The target is a carboxymuconolactone decarboxylase-like domain-containing protein.

Target sequence: MNCQDIEKIGKIQSDRKTANEFYSKNSEVYRSFVSMERKTYSNGELEKRYKEMIAIGISIIINCESCLEWHIKEALRSGASEKQIIEAIEVGIEMGGGPATVSARFAMKVLKYYQQKA

Starting antibody Fv, with heavy chain (HC) and light chain (LC) each numbered sequentially: VH: QVQLVESGGGVVRPGRSLRLSCAASGFKSGRYEMNWVRQAPGKGLEWVAYISGGSLLKYYRDSVKGRFTISRDDSKNTLYLQMNSLRTEDTAVYYCARLSYGSTDDEGGSEDNRVWGLGTTVTVSS VL: DIVMTQSPLSLSVTPGEPASISCRSSQSSSDGGGGFDLDWYLQKPGHSPQLLIYLAYFRASGVPDRFSGSGSGTEYTLKISRVEAEDVGVYYCMQEDDFIYTFGQGTKLEIK

Predicted complex (target, then binder):
Amino acid sequence: MNCQDIEKIGKIQSDRKTANEFYSKNSEVYRSFVSMERKTYSNGELEKRYKEMIAIGISIIINCESCLEWHIKEALRSGASEKQIIEAIEVGIEMGGGPATVSARFAMKVLKYYQQKA
Amino acid sequence: QVQLVESGGGVVRPGRSLRLSCAASGFKSGRYEMNWVRQAPGKGLEWVAYISGGSLLKYYRDSVKGRFTISRDDSKNTLYLQMNSLRTEDTAVYYCARLSYGSTDDEGGSEDNRVWGLGTTVTVSS
Amino acid sequence: DIVMTQSPLSLSVTPGEPASISCRSSQSSSDGGGGFDLDWYLQKPGHSPQLLIYLAYFRASGVPDRFSGSGSGTEYTLKISRVEAEDVGVYYCMQEDDFIYTFGQGTKLEIK
Repeated sequence: MNCQDIEKIGKIQSDRKTANEFYSKNSEVYRSFVSMERKTYSNGELEKRYKEMIAIGISIIINCESCLEWHIKEALRSGASEKQIIEAIEVGIEMGGGPATVSARFAMKVLKYYQQKA
Repeated sequence: QVQLVESGGGVVRPGRSLRLSCAASGFKSGRYEMNWVRQAPGKGLEWVAYISGGSLLKYYRDSVKGRFTISRDDSKNTLYLQMNSLRTEDTAVYYCARLSYGSTDDEGGSEDNRVWGLGTTVTVSS
Repeated sequence: DIVMTQSPLSLSVTPGEPASISCRSSQSSSDGGGGFDLDWYLQKPGHSPQLLIYLAYFRASGVPDRFSGSGSGTEYTLKISRVEAEDVGVYYCMQEDDFIYTFGQGTKLEIK
């Protein structure tokens, strides 16, 4: 990975932390969203890793780079393999067609980022 | 209920090895990231090692890299810490911990449930 | 590479009076952002740590409402509105950054 890719991912992470802090302090609605999110991605009848991989496929479709960074991280920490995450991306590509392949380029960089940290 | 119980601590001389075990009950520990945390006598808490759900990612504090290995056996629902080349500064109570949320379905419980074990004591002295 | 700095390291409080403990994150980002995943733990004498506050703001189940958490930038605060004898112990903040966990040094709370 080049330095620009590492810096972009780092900026995504720090911007999220700053925004979450600001809105959690200043918005009851945002705190309710945080609570809902944590319940959504808990291990249940469907394990967290699979819920995160569903979210990866959705993130490919909506072209949300911050979502891709977050959900790939969460999928890895909950036990999804790189091959499983690639299959989740493939579902997003099939559903989204050509434009979804652009999102998949960034998803590849996020996977490489976390591999280098292992 | 949800419980973690450590074992395998003891008194050893510098340079020796110990293997700590952490038996989990009440949840499927293989689905969760797990940690070892230690506390030297009269000192604060210090993170030691991390293992992801599914055991694909492992991280260590710098002072133990190359000497300690975190692992688990999901068929026994048990977490391990292999500690080699022990030093006197490794003397501590060692806890295993789940520092992430549990599921209400998996645990019959609260989404705020961090889980800590009771600790096992490791003493490294000549 | 987060360093967590707690202040004060020791606190002696008359029962019924408030207490405040701060925790500062050394985030390496130029924007000075603090982690959202900051937890507060209490370790009572002879016990394992127990969760008080998670995600800087949320009380854990069973924790009395006299405990509250807040944060701004890289600085986070645990407040106890009226200290009781059962609150004695050592308080730790904890934060996670890319799978690396860091604890503050601890703040010992005692009753005068």

All structures and binding outcomes here are computed predictions, and none comes from an assay.

Step 1 swaps HC L to R at position 56 and HC S to G at position 103, giving a better predicted binder that becomes the incumbent, the design to beat. HC R56 still rests against target S81 and adds a hydrogen bond to the backbone of target G79. HC G103 gives up the serine's hydrogen bond to target N43, but neighboring HC T104 now bonds to N43, backbone to backbone. Arginine's reach, glycine's flexibility or both may be responsible.

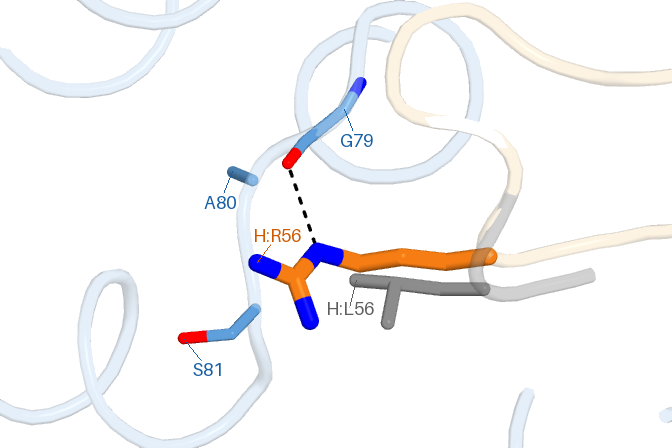
HC L to R at position 56 beside target G79, A80 and S81, with the old side chain gray, the new one orange and the target blue. In every panel, a dashed line is a polar contact in that particular model; the text follows the consensus of the predictions, so the two can differ.

Step 2, HC G to P at position 54 with LC F to I at position 36, is predicted to bind far worse. HC P54 gains contact with target G79, though proline may strain the loop. LC F36 lies against target N20, E21 and S24, whereas isoleucine offers only a backbone hydrogen bond to E21. The salt bridge from LC D98 to target K73 also goes.

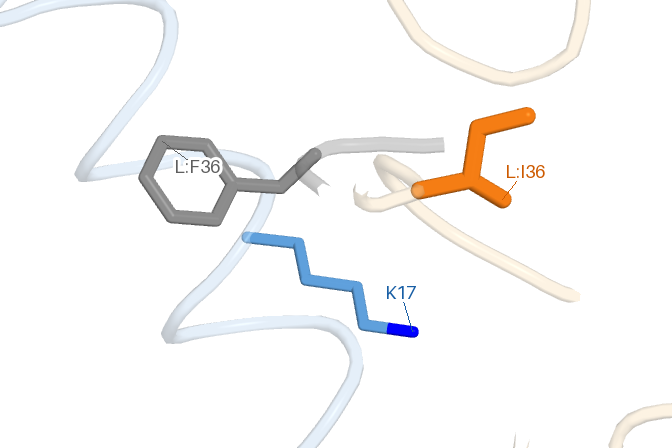
LC F to I at position 36 with target K17, the old binder overlaid on the new pose.

Step 3 pairs HC G to A at position 102 with LC Y to S at position 57, and the calculation disfavors it. Either HC residue merely grazes target S42. LC Y57, however, covers target S24 and K25, which serine seems too short to reach. The binder shifts, and HC R31 and Y32 lose their packing against target N43.

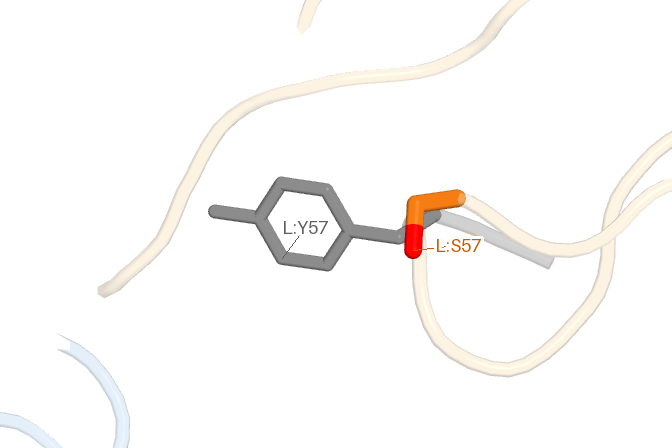
LC Y to S at position 57, the old binder overlaid on the new pose.

In step 4, HC G to A at position 53 and LC F to D at position 58 leave predicted binding about unchanged, so the incumbent stays. HC A53 keeps the backbone hydrogen bond with target R77 and trades the one with target G79 for packing against S78. LC D58 loses the ring's contacts with target R31 and V34, and the pose moves. A gain and a loss may be cancelling.

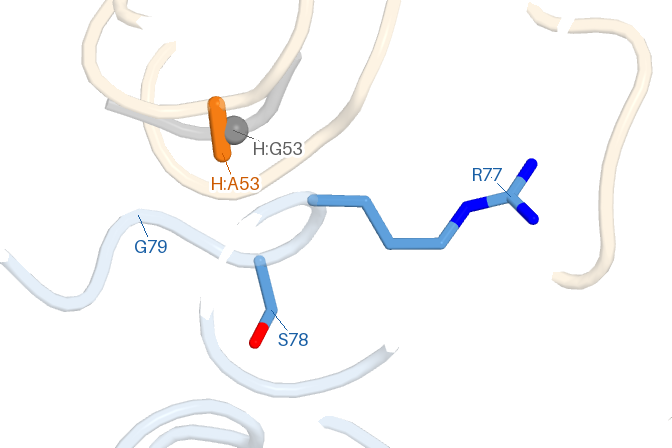
HC G to A at position 53 beside target R77, S78 and G79.

Step 5, HC Y to E at position 59 with LC D to Q at position 98, is roughly neutral in the calculation and is not kept. HC position 59 only brushes the target either way. LC Q98 forfeits salt bridges to target K73 and K117, while HC R56 and L57 pick up target A80 and A118, respectively. Perhaps these compensate, or the bridges are worth little, as is common where water competes for charges.

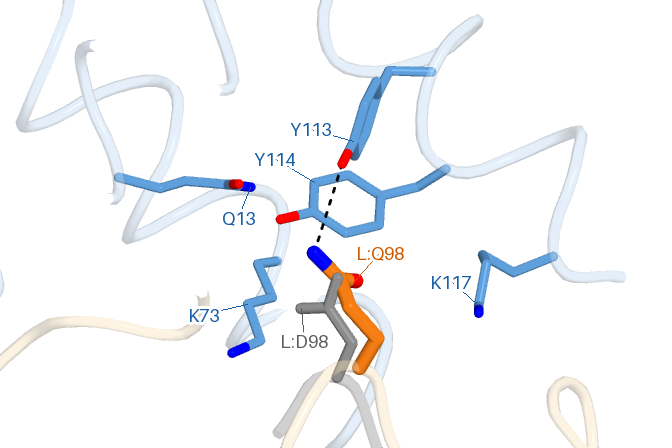
LC D to Q at position 98 among target Q13, K73, Y113, Y114 and K117.

Step 6 swaps HC Y to R at position 50 and HC L to F at position 57, producing a far poorer predicted binder. HC R50 puts a positive charge beside target R77, and the bulkier HC F57 loses most of leucine's contact with target L76. As the binder moves, R77 loses its salt bridge with HC E33 and its packing with HC S52. Charge repulsion is a plausible cause, although neither swap is tested alone.

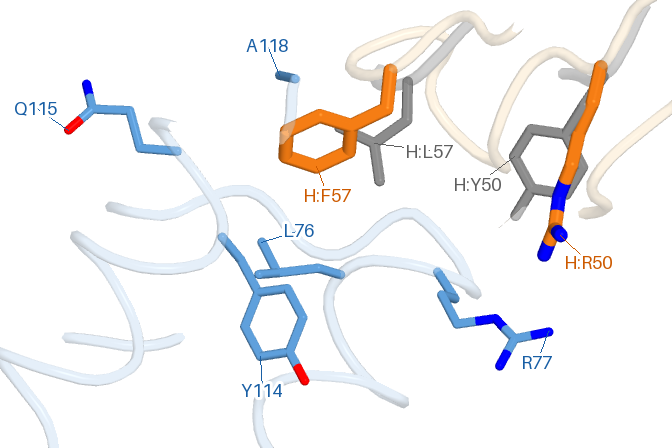
HC Y to R at position 50 and L to F at position 57, with target L76, R77, Y114 and A118.

In step 7, HC R to T at position 31 and HC G to H at position 53 are predicted to impair binding severely. HC R31 packs against target N43 and forms a salt bridge with target E47; the short, neutral threonine only skims N43. HC H53 retains the backbone bond with target R77 and leans on S78 and G79, but the pose shifts and HC Y32 and T104 also lose their hold on target N43. New local contacts can thus accompany wider losses.

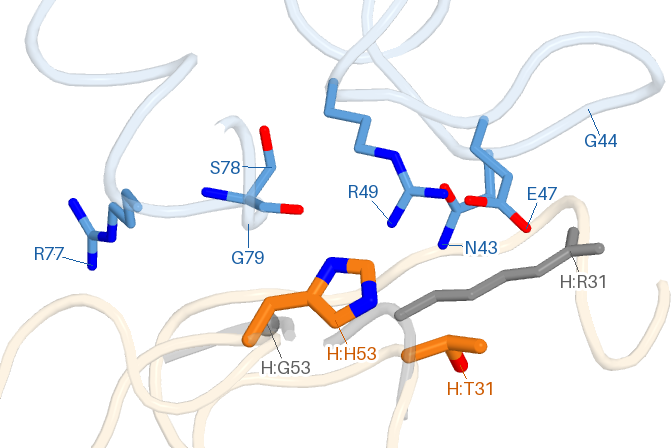
HC R to T at position 31 and G to H at position 53, with target N43, E47, R77, S78 and G79.

Step 8 tries HC G to T at position 53 with LC F to A at position 58 and is predicted to bind worse. HC T53 touches target S78 and G79 but lacks glycine's backbone hydrogen bonds, perhaps because its branched side chain holds the loop away. LC A58 no longer reaches target R31 and V34, and in the altered pose HC R31 stops packing against target N43 and E47.

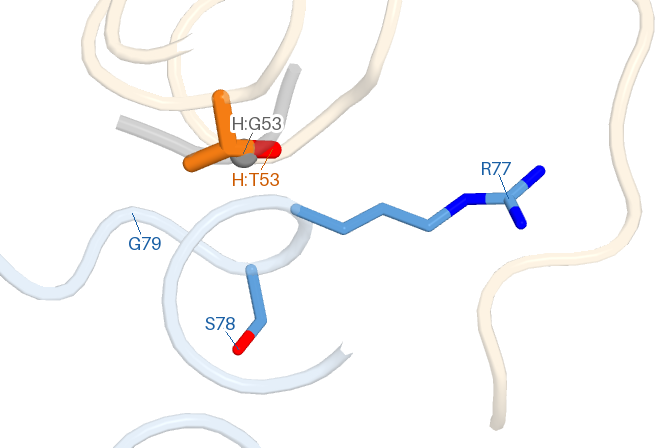
HC G to T at position 53 beside target R77, S78 and G79.

Step 9, HC G to S at position 102 with LC L to D at position 55, is disfavored by the calculation. HC S102 remains at the fringe of target S42. LC D55 replaces leucine's packing against target R38 with a salt bridge, and the binder shifts. The contacts do not clearly explain the result, though the bridge may not repay the cost of stripping water from aspartate.

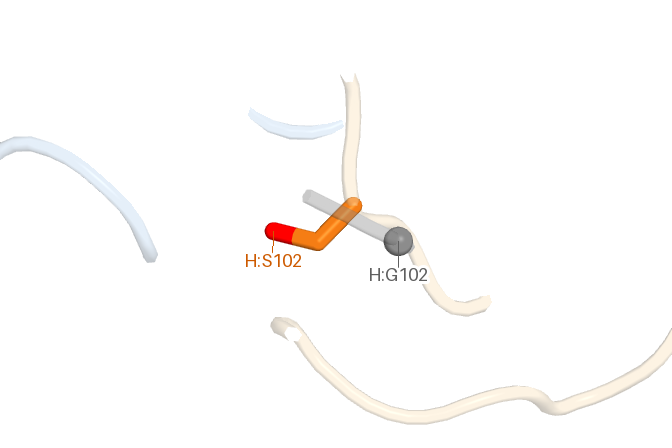
HC G to S at position 102.

Step 10 combines HC G to A at position 53 with LC S to A at position 30 and is predicted to improve binding, so both join the incumbent. HC A53 again sits against target S78 while bonding to the backbone of target R77. LC A30 only brushes target S14 and T18, but its loop engages further: LC S29 packs against target K17 and hydrogen-bonds to target E21, and the LC G33 backbone bonds to K17. Part of the benefit may therefore be indirect.

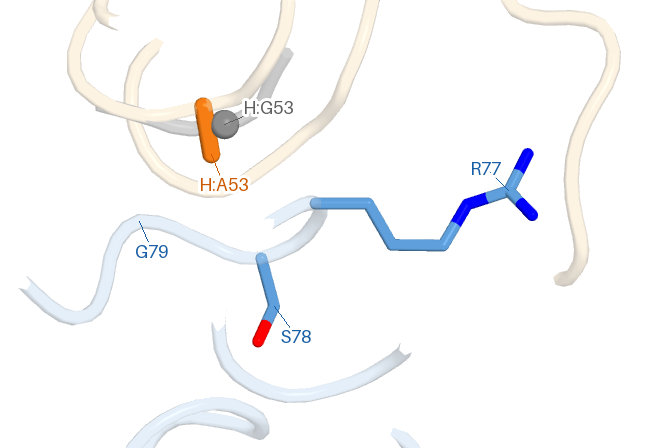
HC G to A at position 53, shown with target R77, S78 and G79.

Step 11 swaps HC Y to G at position 50 and LC L to I at position 55, yielding a poorer predicted binder. LC I55 still meets target R38, and HC G50 loses only a faint contact with target R77. Yet the newly gained contacts of LC S29 and G33 disappear, and HC R56 comes near the like charge of target R49. The tyrosine may support the binder's own structure, but the cause is uncertain.

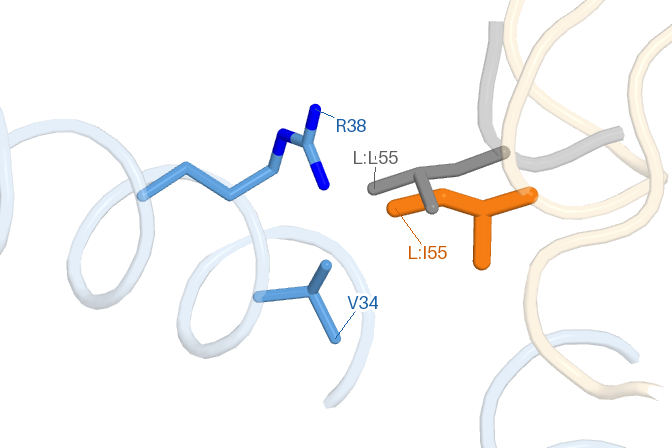
LC L to I at position 55 beside target V34 and R38.

In step 12, LC A to V at position 30 and LC F to Y at position 58 are strongly disfavored by the calculation. LC V30 settles on target N20, E21 and S24, the patch that LC F36 occupies in the incumbent, while LC S29 lets go of target K17 and E21. LC Y58 loses target R31 and V34. Though modest in size, these swaps together move the pose, suggesting little tolerance for added bulk at one or both sites.

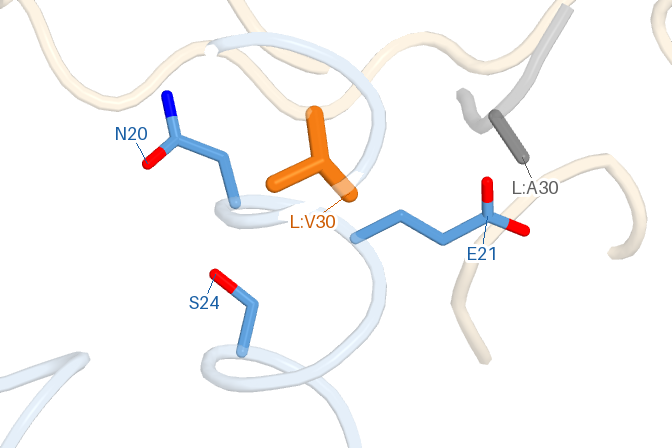
LC A to V at position 30 with target N20, E21 and S24, the old binder overlaid on the new pose.

Step 13, LC S to L at position 29 with LC F to Y at position 36, is predicted to bind much worse. Lacking a hydroxyl, LC L29 loses the hydrogen bonds to target T18 and E21, and it leaves target K17 too. LC Y36 stays against target E21 and S24 but loses N20, and LC G33 no longer bonds to target K17. Disruption of this polar network probably contributes.

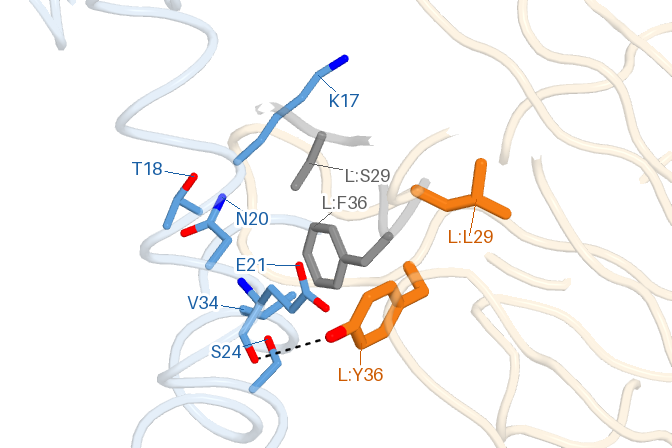
LC S to L at position 29 and F to Y at position 36, with target K17, T18, N20, E21 and S24.

Step 14 brings HC T to Q at position 104 and LC F to D at position 58, which are predicted to impair binding. HC Q104 preserves the backbone bond with target N43 and adds contact with target G44. LC D58 again abandons target R31 and V34, and the LC S29 and G33 contacts gained in step 10 vanish. The visible losses lie in the LC, though the paired swaps cannot be separated.

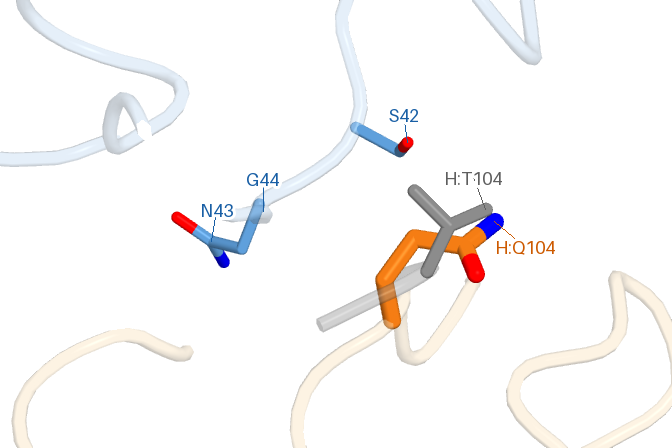
HC T to Q at position 104 beside target S42, N43 and G44.

The best design overall is the incumbent from step 10, a far better predicted binder than the start, with a confidently modelled interface. It carries HC G to A at position 53, HC L to R at position 56, HC S to G at position 103 and LC S to A at position 30.

Final sequence: VH: QVQLVESGGGVVRPGRSLRLSCAASGFKSGRYEMNWVRQAPGKGLEWVAYISAGSRLKYYRDSVKGRFTISRDDSKNTLYLQMNSLRTEDTAVYYCARLSYGGTDDEGGSEDNRVWGLGTTVTVSS VL: DIVMTQSPLSLSVTPGEPASISCRSSQSSADGGGGFDLDWYLQKPGHSPQLLIYLAYFRASGVPDRFSGSGSGTEYTLKISRVEAEDVGVYYCMQEDDFIYTFGQGTKLEIK

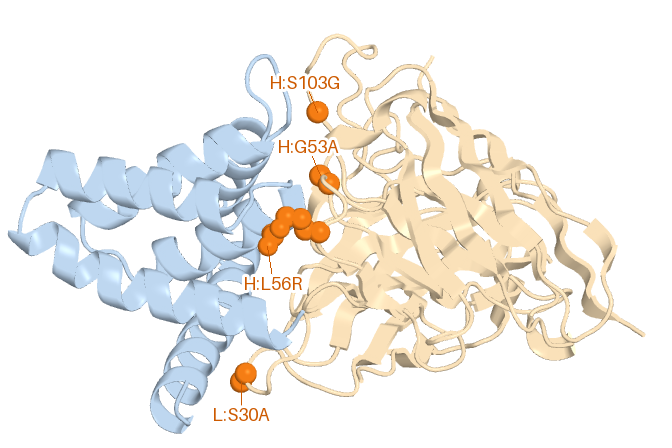
The whole final complex, with the target pale blue, the binder pale orange and side chains that differ from the start as orange spheres.

The predictions favor acidic side chains facing several of the target's basic ones: HC E33 and LC E96 at target R77, HC E111 at target K39, and LC D97 at target K17. Conversely, basic HC R31 meets target E47. They favor small residues where backbones pair, with HC A53 beside target R77 and HC G103 near target N43, along with leucine at HC 57 and a long arginine at HC 56. In the LC, they favor small S29 and A30, leucine at 55, and aromatic F36, Y57, F58 and F99 against the target's helices.

Because swaps come in pairs, single-position lessons remain inferences. The calculations argue against positive charge beside target R77, proline at HC 54, anything larger than alanine at HC 53 or glycine at HC 102, extra bulk at LC 29 or 30, and replacing the rings at LC 36, 57 or 58. They also give no reason to trade packing against target R38 for a salt bridge.